**Interviewer:** The target is a response regulatory domain-containing protein, with this sequence: MPRVLVVDDQADVRAMISIVLRIHRFEIVEAGSAASALKLFEDASFDLAIVDIFLQGTNGSDLIAAMRARVLGLPVIAISGMTALDFLSETPELSDVVCLQKPFRPLDLMRAIESAMGSARPRGDAIAGAAL

The starting minibinder is: MSKELRKEVLETIKKYKDNPKSYVAVGALIALLEGYPGSKEADEIMELFIKRIKGKLTDEEFFEKRQKIFNQ

Folding the sequences together gives this model.
Amino acid sequence: MPRVLVVDDQADVRAMISIVLRIHRFEIVEAGSAASALKLFEDASFDLAIVDIFLQGTNGSDLIAAMRARVLGLPVIAISGMTALDFLSETPELSDVVCLQKPFRPLDLMRAIESAMGSARPRGDAIAGAAL
Amino acid sequence: MSKELRKEVLETIKKYKDNPKSYVAVGALIALLEGYPGSKEADEIMELFIKRIKGKLTDEEFFEKRQKIFNQ
Repeated sequence: MPRVLVVDDQADVRAMISIVLRIHRFEIVEAGSAASALKLFEDASFDLAIVDIFLQGTNGSDLIAAMRARVLGLPVIAISGMTALDFLSETPELSDVVCLQKPFRPLDLMRAIESAMGSARPRGDAIAGAAL
Repeated sequence: MSKELRKEVLETIKKYKDNPKSYVAVGALIALLEGYPGSKEADEIMELFIKRIKGKLTDEEFFEKRQKIFNQ
């Protein structure tokens, strides 16, 4: 079962992401800050990280860089209020990171996961395809 | 999802959609409703979100109750 680290300081956003991922048979570990995310990342292996760029008290792109320094090619989804084009313009060193713009639907999240992870997706992702 | 829960979800969205304290939780409830998987777990989570939006749960309580639902 794929293990996902979810980093967002908004408890409600983290909750929505976690329920969608749980329904699609992911194992979820949540972090409310960059500091706790790094500690969890050092203590376990993850198949995917979902990181809010605008974490309170830190820059989420710095967290992504730190995680990828430890795990080359780590699949990452960056969650942002900005468009993918604006994200790439502001953080060109993260050009291979999938950007998911807030607000997003469960279907948008599952599509981002497919893009970030390539071929090894859970079978349950097709269930969310009925979302409008 | 029961007719009663669906009605309460929609009423909660309508009532709180413009409240700055709850707009993130309302947005998440809308997203979950749009991608609704039709499970008991999803129904229980929606009920929990309603309580959260109404201000009845702290961050810690919301997380703990969510985790209990996931570990059933």

All structures and binding outcomes here are computed, not measured.

Explain how the binder edit A25Y changes binding.

Designer: It erodes predicted binding, so the starting design remains our baseline. The binder's Ala25, in helix 2, only grazes the target's Asp12, and with tyrosine there the binder cannot be placed reliably. A large ring may simply not fit.

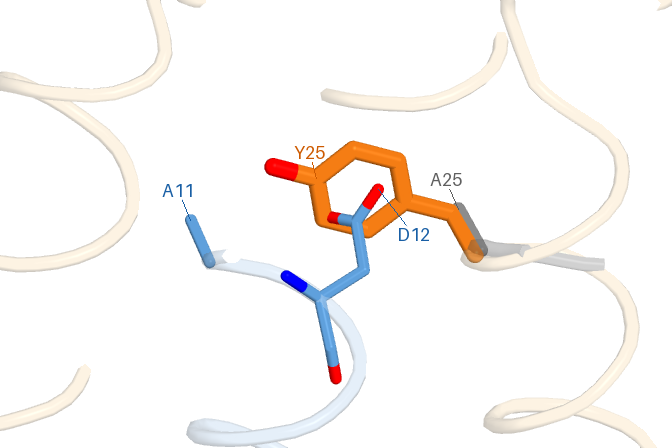
A25Y laid onto the earlier pose near target Ala11 and Asp12, with the old side chain gray, the new one orange and target residues blue. Dashes in these pictures mark polar contacts in a single prediction; the discussion ignores those that don't recur across predictions.

Interviewer: If F49M were the only difference from the baseline, would binding remain the same?

Designer: No, it is predicted to decrease, so Phe49 stays. This ring in the binder's helix 3 rests against the target's Ala15, whereas methionine leaves the binding arrangement uncertain. A flexible chain probably covers that small side chain less well than a rigid ring.

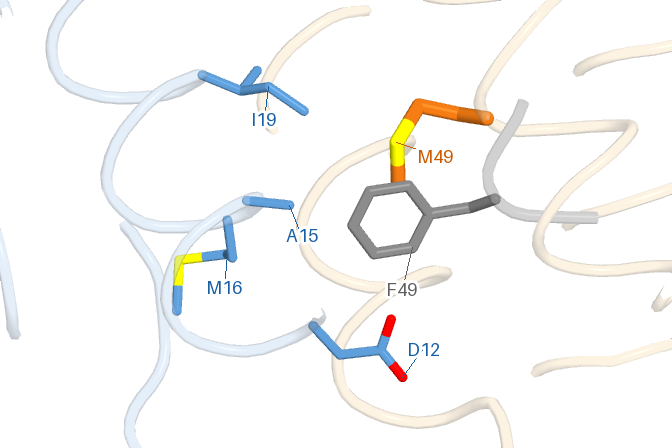
F49M beside target Asp12, Ala15, Met16 and Ile19.

Interviewer: Classify the effect of G27Q on binding as increased, decreased or unchanged.

Designer: Greatly increased in the prediction, and this design becomes the baseline. Gly27, in the binder's helix 2, has no lasting contact with the target, while glutamine reaches the target's Pro106. Glutamine also suits a helix better than glycine, so a steadier helix may contribute.

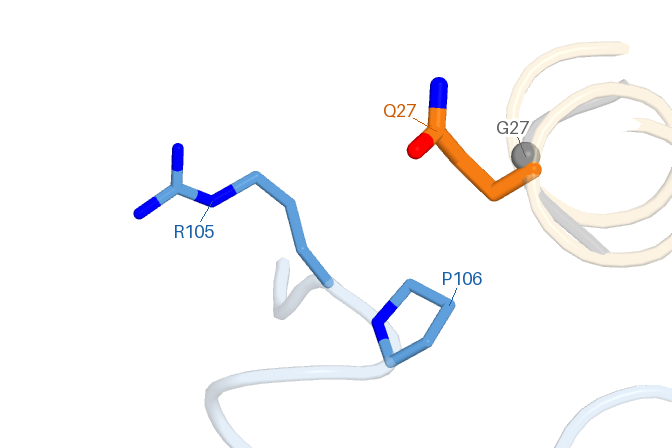
G27Q near target Arg105 and Pro106, with the old binder laid onto the new pose.

Interviewer: Give me a call on A25H: keep, cut or indifferent?

Designer: Cut; modelled binding worsens sharply. Histidine presses against the target's Asp12, which alanine only brushes. The binder's Arg52 loses its salt bridge to that aspartate, although its Leu32 gains contact with target Ile23. Together with the tyrosine result, this suggests little room at position 25.

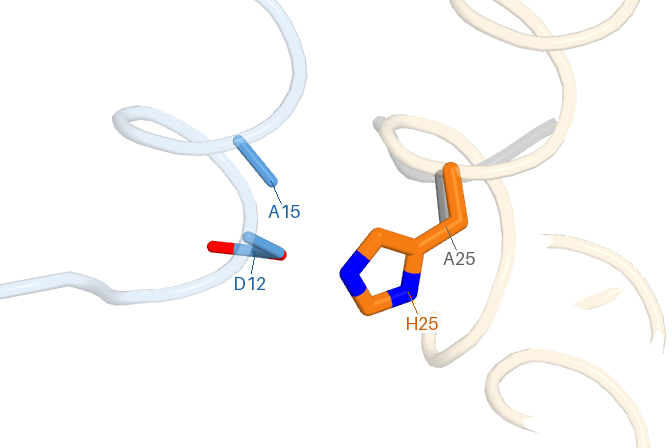
A25H beside target Asp12 and Ala15.

Interviewer: Could you help me understand how F62K affects recognition of the target?

Designer: Predicted recognition suffers badly, so Phe62 stays. This residue in the binder's helix 4 lies against the target's Ala15, and the lysine design yields no trustworthy complex. Burying a charge against a nonpolar patch is a likely cost.

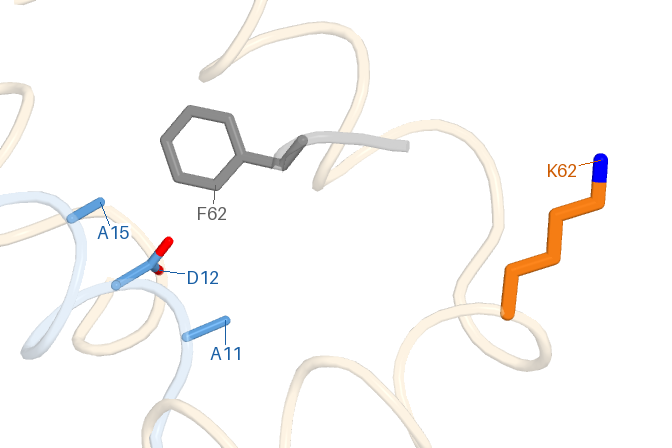
F62K laid onto the earlier pose, near target Ala11, Asp12 and Ala15.

Interviewer: Briefly, how do Y23W and F63D together change binding?

Designer: They boost predicted binding, and both enter the baseline. The binder's Tyr23, in helix 2, skims the target's Pro103 and Arg105, while tryptophan settles against target Met16, Lys102, Pro103 and Phe104. In helix 4, a phenylalanine against target Glu30 becomes an aspartate that touches target Ala11 and forms a salt bridge with Arg14.

Elsewhere, the salt bridges from the binder's Glu41 and Arg52 disappear. Both broader loop contact and the new charge pair could help, so neither edit can claim the gain alone.

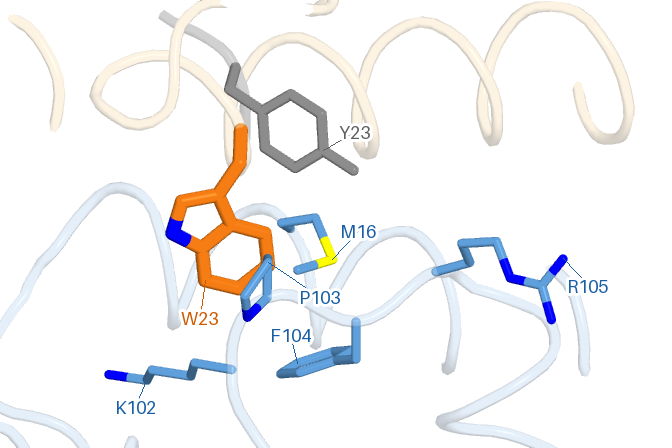
Y23W among target Met16, Lys102, Pro103, Phe104 and Arg105.

Interviewer: With V24Y as the only difference, would binding stay the same?

Designer: No, it is expected to increase, and the edit carries forward. Val24, in the binder's helix 2, meets the target's Asp12, Val13 and Met16. Tyrosine keeps those partners and extends to Pro103 and Phe104, so it probably helps by spanning the target's helix and loop. The binder's Trp23 gives up target Met16 and Lys102, while binder Arg52 regains its bridge to Asp12.

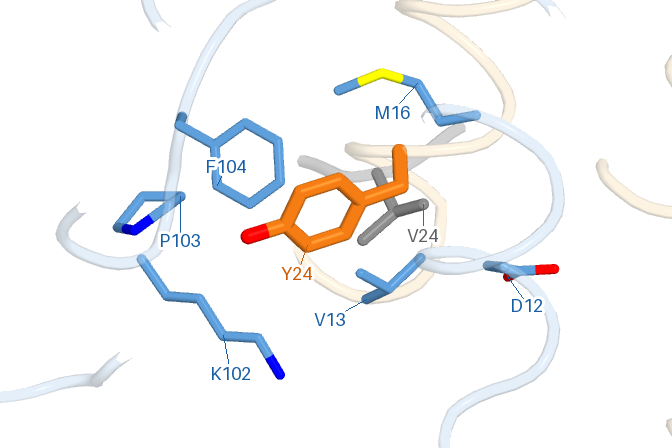
V24Y with target Asp12, Val13, Met16, Lys102, Pro103 and Phe104.

Interviewer: For E41Q with R66Y, is binding increased, decreased or unchanged?

Designer: Essentially unchanged in the prediction, so the baseline stands. The binder's Glu41, in helix 3, now has no stable partner, and glutamine only just reaches target Arg22. Binder Arg66, in helix 4, touches target Ala15 and pairs with Glu30, but sits near the positive Arg14. Tyrosine gives up both the attraction and the repulsion and lies against target Ala15 and Ile19, perhaps an even trade.

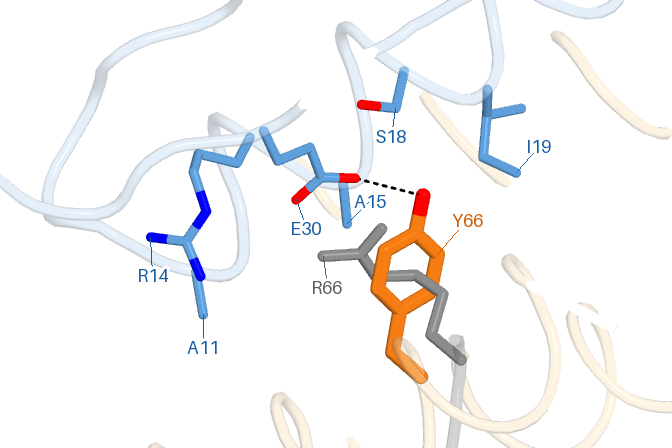
R66Y near target Arg14, Ala15, Ser18, Ile19 and Glu30.

Interviewer: Keep, cut or indifferent on A28I?

Designer: Cut; computed binding worsens. At this spot in the binder's helix 2, alanine and isoleucine both contact the target's Met16 and Ile19. Around it, binder Leu32 loses Ile19 and binder Phe49 loses target Ala15, though other contacts form. The branched side chain may displace its neighbours without reaching anything new itself.

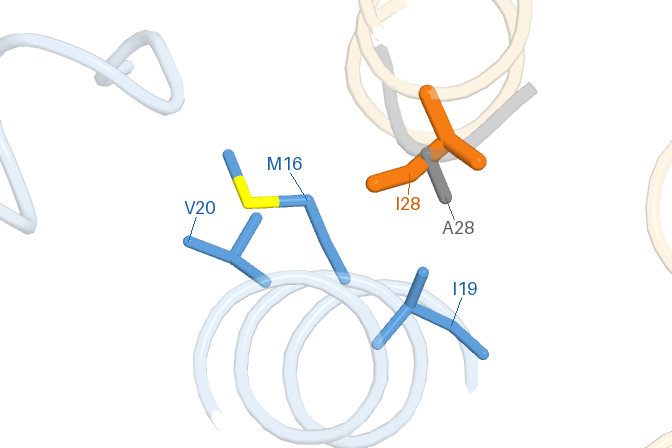
A28I facing target Met16, Ile19 and Val20.

Interviewer: I wonder what W23M does to recognition.

Designer: Predicted recognition looks about the same, and the baseline keeps tryptophan. The binder's Trp23 touches the target's Pro103 and Arg105 and hydrogen-bonds to the backbone of Phe104. Methionine retains only Pro103. The contacts don't explain why that loss costs so little.

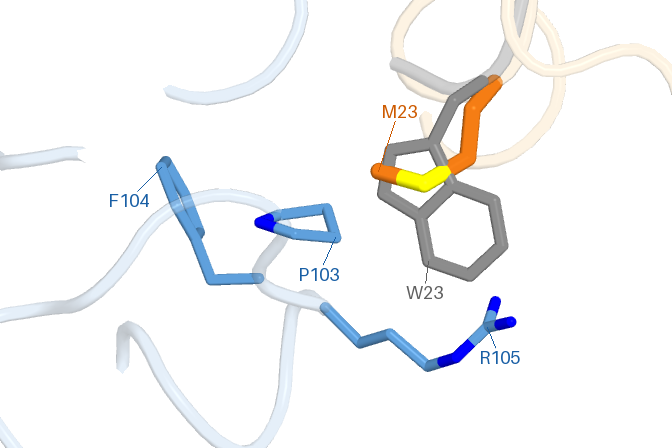
W23M beside target Pro103, Phe104 and Arg105.

Interviewer: Explain briefly how W23Y plus I45L changes binding.

Designer: The pair boosts modelled binding and becomes part of the baseline. Back at binder position 23, tyrosine leans on the target's Pro103 and Phe104, dropping Arg105 but keeping the backbone hydrogen bond. In helix 3, the binder's Ile45 hardly reaches target Ile19, whereas leucine, which branches farther from the backbone, sits against it. Binder Phe62 also picks up target Ala11, and binder Phe70 picks up Ser18. A closer fit is plausible, but the two edits' shares can't be separated.

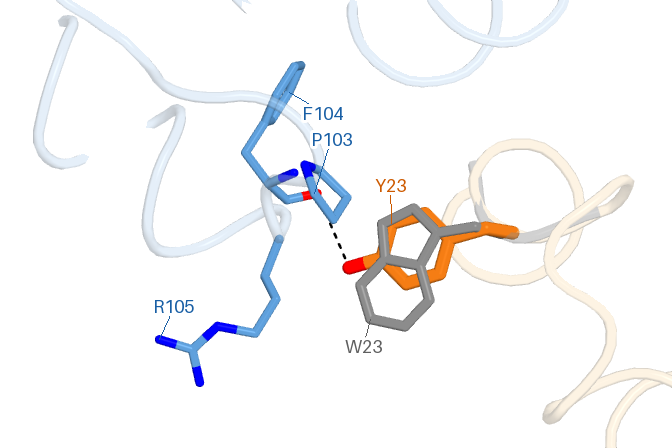
W23Y beside target Pro103, Phe104 and Arg105.

Interviewer: If R52Y and R66Y were the only differences, would binding hold steady?

Designer: No, it is predicted to fall, so both arginines stay. In the binder's helix 3, Tyr52 touches the target's Asp12 but cannot reproduce arginine's salt bridge. Binder Tyr66 keeps target Ala15 and swaps the Glu30 salt bridge for hydrogen bonds to Ser18 and Glu30. Since R66Y is tolerated alongside E41Q, suspicion falls on position 52, or on losing both charge pairs at once.

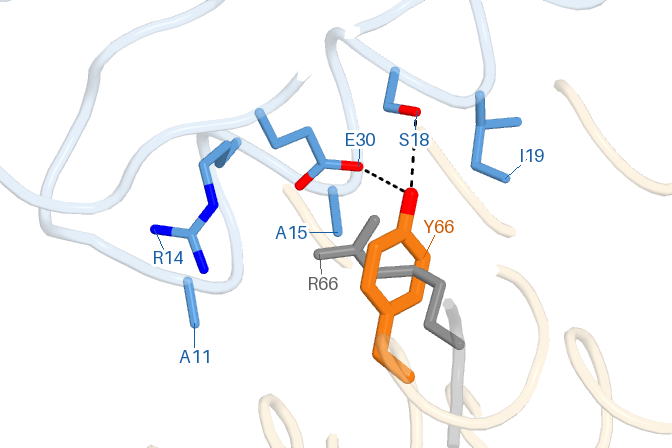
R66Y with target Arg14, Ala15, Ser18, Ile19 and Glu30.

Interviewer: How would you classify binding with F62D?

Designer: Decreased, by prediction, so the edit is dropped. The binder's Phe62 covers the target's Ala11, Asp12 and Ala15, while aspartate scarcely meets Ala15. Binder Arg52 also loses its salt bridge to Asp12. As with lysine, a charged side chain seems a poor substitute for the ring's broad nonpolar face.

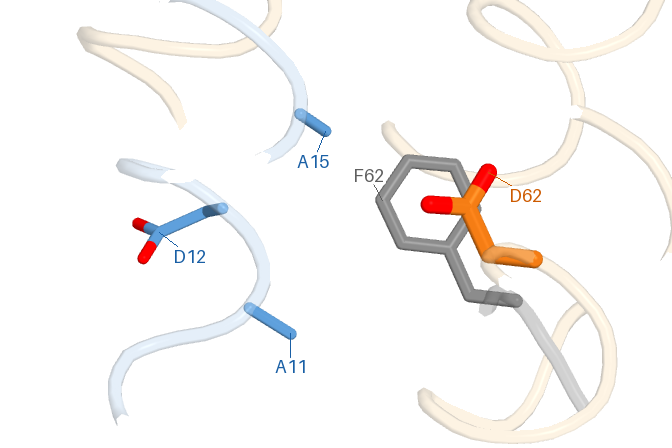
F62D next to target Ala11, Asp12 and Ala15.

Interviewer: What's your call on A28R with R66M?

Designer: Cut; predicted binding is far worse. In the baseline, binder Ala28 nestles against the target's Met16 and Ile19, and binder Arg66 pairs with target Glu30. With both edits, no dependable docking emerges. A long, charged residue in that tight nonpolar spot is a likely problem, consistent with A28I, but R66M may contribute.

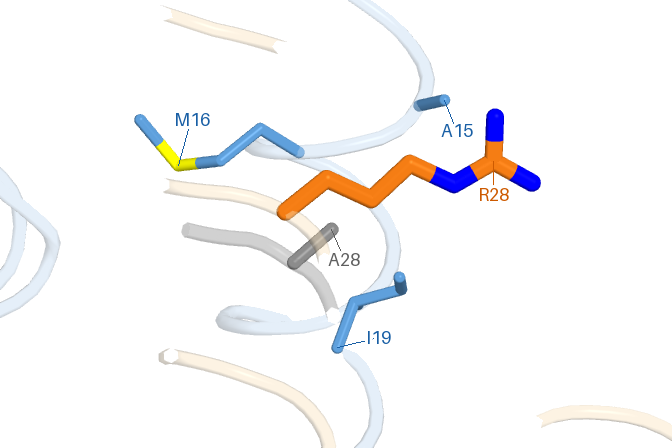
A28R near target Ala15, Met16 and Ile19.

Interviewer: Help me understand the effect of K54E on recognition.

Designer: Computed recognition is essentially the same, and the baseline keeps Lys54. Neither lysine nor glutamate at this position in the binder's helix 3 makes a persistent target contact, which probably explains why reversing the charge matters so little.

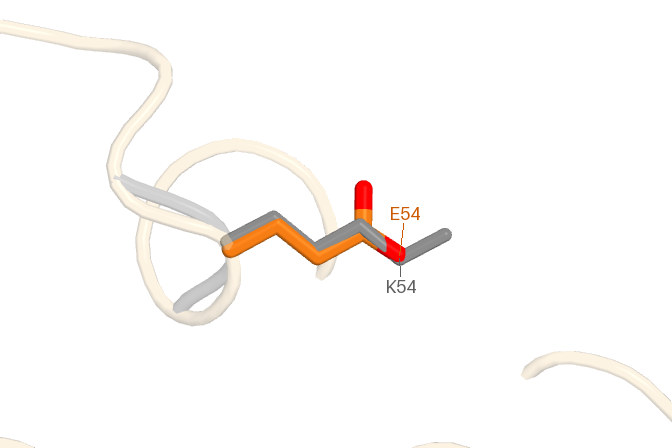
K54E, with no target residue close enough to be drawn.

Interviewer: What do D63Q and R66H do to binding?

Designer: They erode predicted binding, and neither is kept. At binder position 63, the salt bridge to the target's Arg14 becomes a hydrogen bond. Binder His66 still touches target Ala15 but lacks arginine's bridge to Glu30, and binder Ala28 loses target Ile19. Giving up both charge pairs on helix 4 may outweigh relief from the nearby like charges.

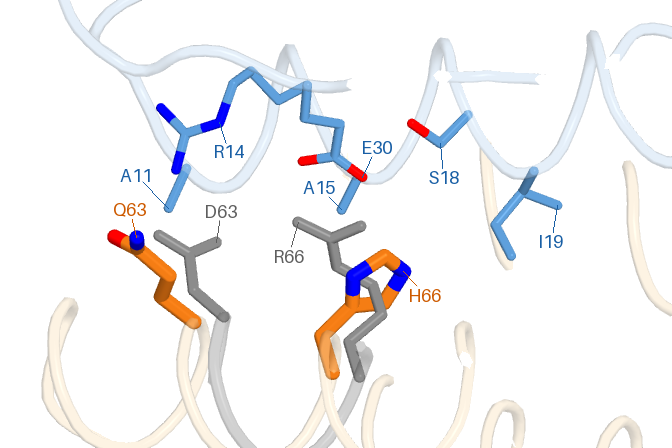
R66H and D63Q near target Ala11, Arg14, Ala15 and Glu30.

Interviewer: Would binding remain the same with just D63T and F70L?

Designer: Yes, it is expected to stay about level, so the baseline holds. Binder Thr63 hydrogen-bonds to the target's Arg14 in place of the salt bridge. Near the end of helix 4, binder Phe70 spans target Ser18, Ile19 and Arg22, while leucine engages only Arg22, with a backbone hydrogen bond. The binder's Tyr36 also gains contact with Arg22, which may offset the losses.

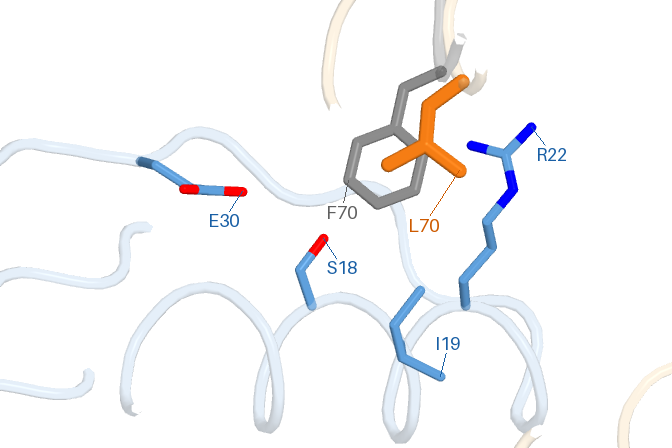
F70L beside target Ser18, Ile19, Arg22 and Glu30.

Interviewer: Classify G35M with F70E: increased, decreased or unchanged?

Designer: Predicted binding is about unchanged, so neither is adopted. In the binder's helix 2, Met35 rests on the target's Ile23, which glycine only skirts. Binder Glu70 loses the ring's contact with target Ile19 and approaches the negative Glu30, but hydrogen-bonds to Ser18 and makes a backbone hydrogen bond with Arg22. The gains and losses may cancel.

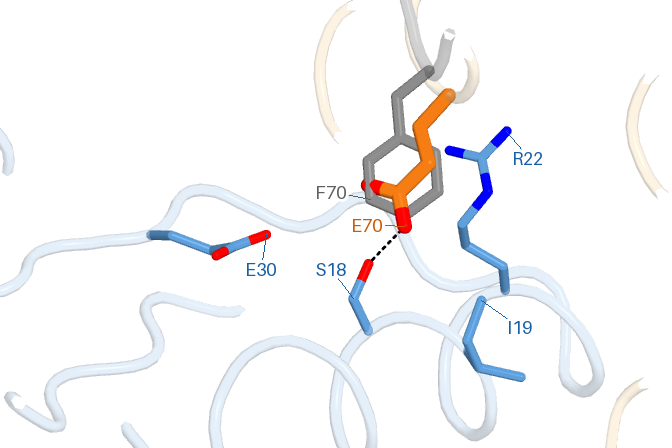
F70E beside target Ser18, Ile19, Arg22 and Glu30.

Interviewer: Which design comes out best overall?

Designer: The one carrying V24Y, G27Q, I45L and F63D, with position 23 back at tyrosine. It is predicted to bind far better than the start, and its interface is modelled with confidence. Its sequence is: MSKELRKEVLETIKKYKDNPKSYYAVQALIALLEGYPGSKEADELMELFIKRIKGKLTDEEFDEKRQKIFNQ

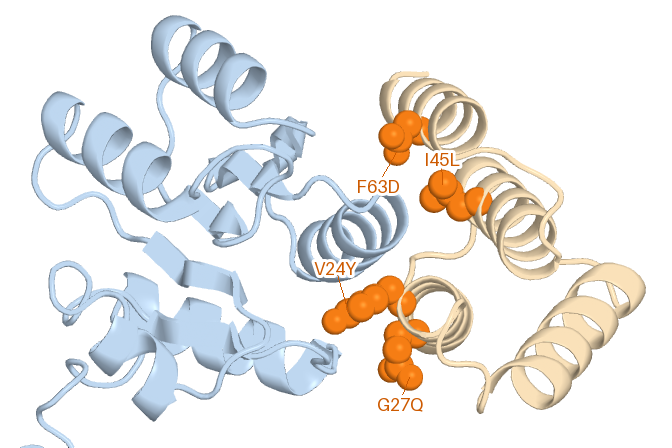
The whole final complex, with the target pale blue, the binder pale orange and the side chains that differ from the start as orange spheres.

Interviewer: What does this target want from a binder?

Designer: The predictions favor nonpolar cover for the target's helix around Ala15, Met16 and Ile19, supplied by the binder's Leu32, Leu45, Phe49 and Phe62 and a small Ala28. They also favor reaching the target's stretch from Pro103 to Pro106, where binder Tyr24 and Gln27 each bring a gain as single edits. Binder Tyr23 joins them with a hydrogen bond to the target's backbone, though that position appears more forgiving.

Around this core, they favor complementary charges: binder Arg52, Asp63 and Arg66 facing target Asp12, Arg14 and Glu30, respectively. Some designs lose one pair without a net cost, but both designs that replace two of these residues fare worse. Binder positions 35, 41, 54 and 70 accept the substitutions tried, mostly in paired edits. The predictions argue against bulk at 25 or 28, methionine in place of the ring at 49, and a charge of either sign at 62.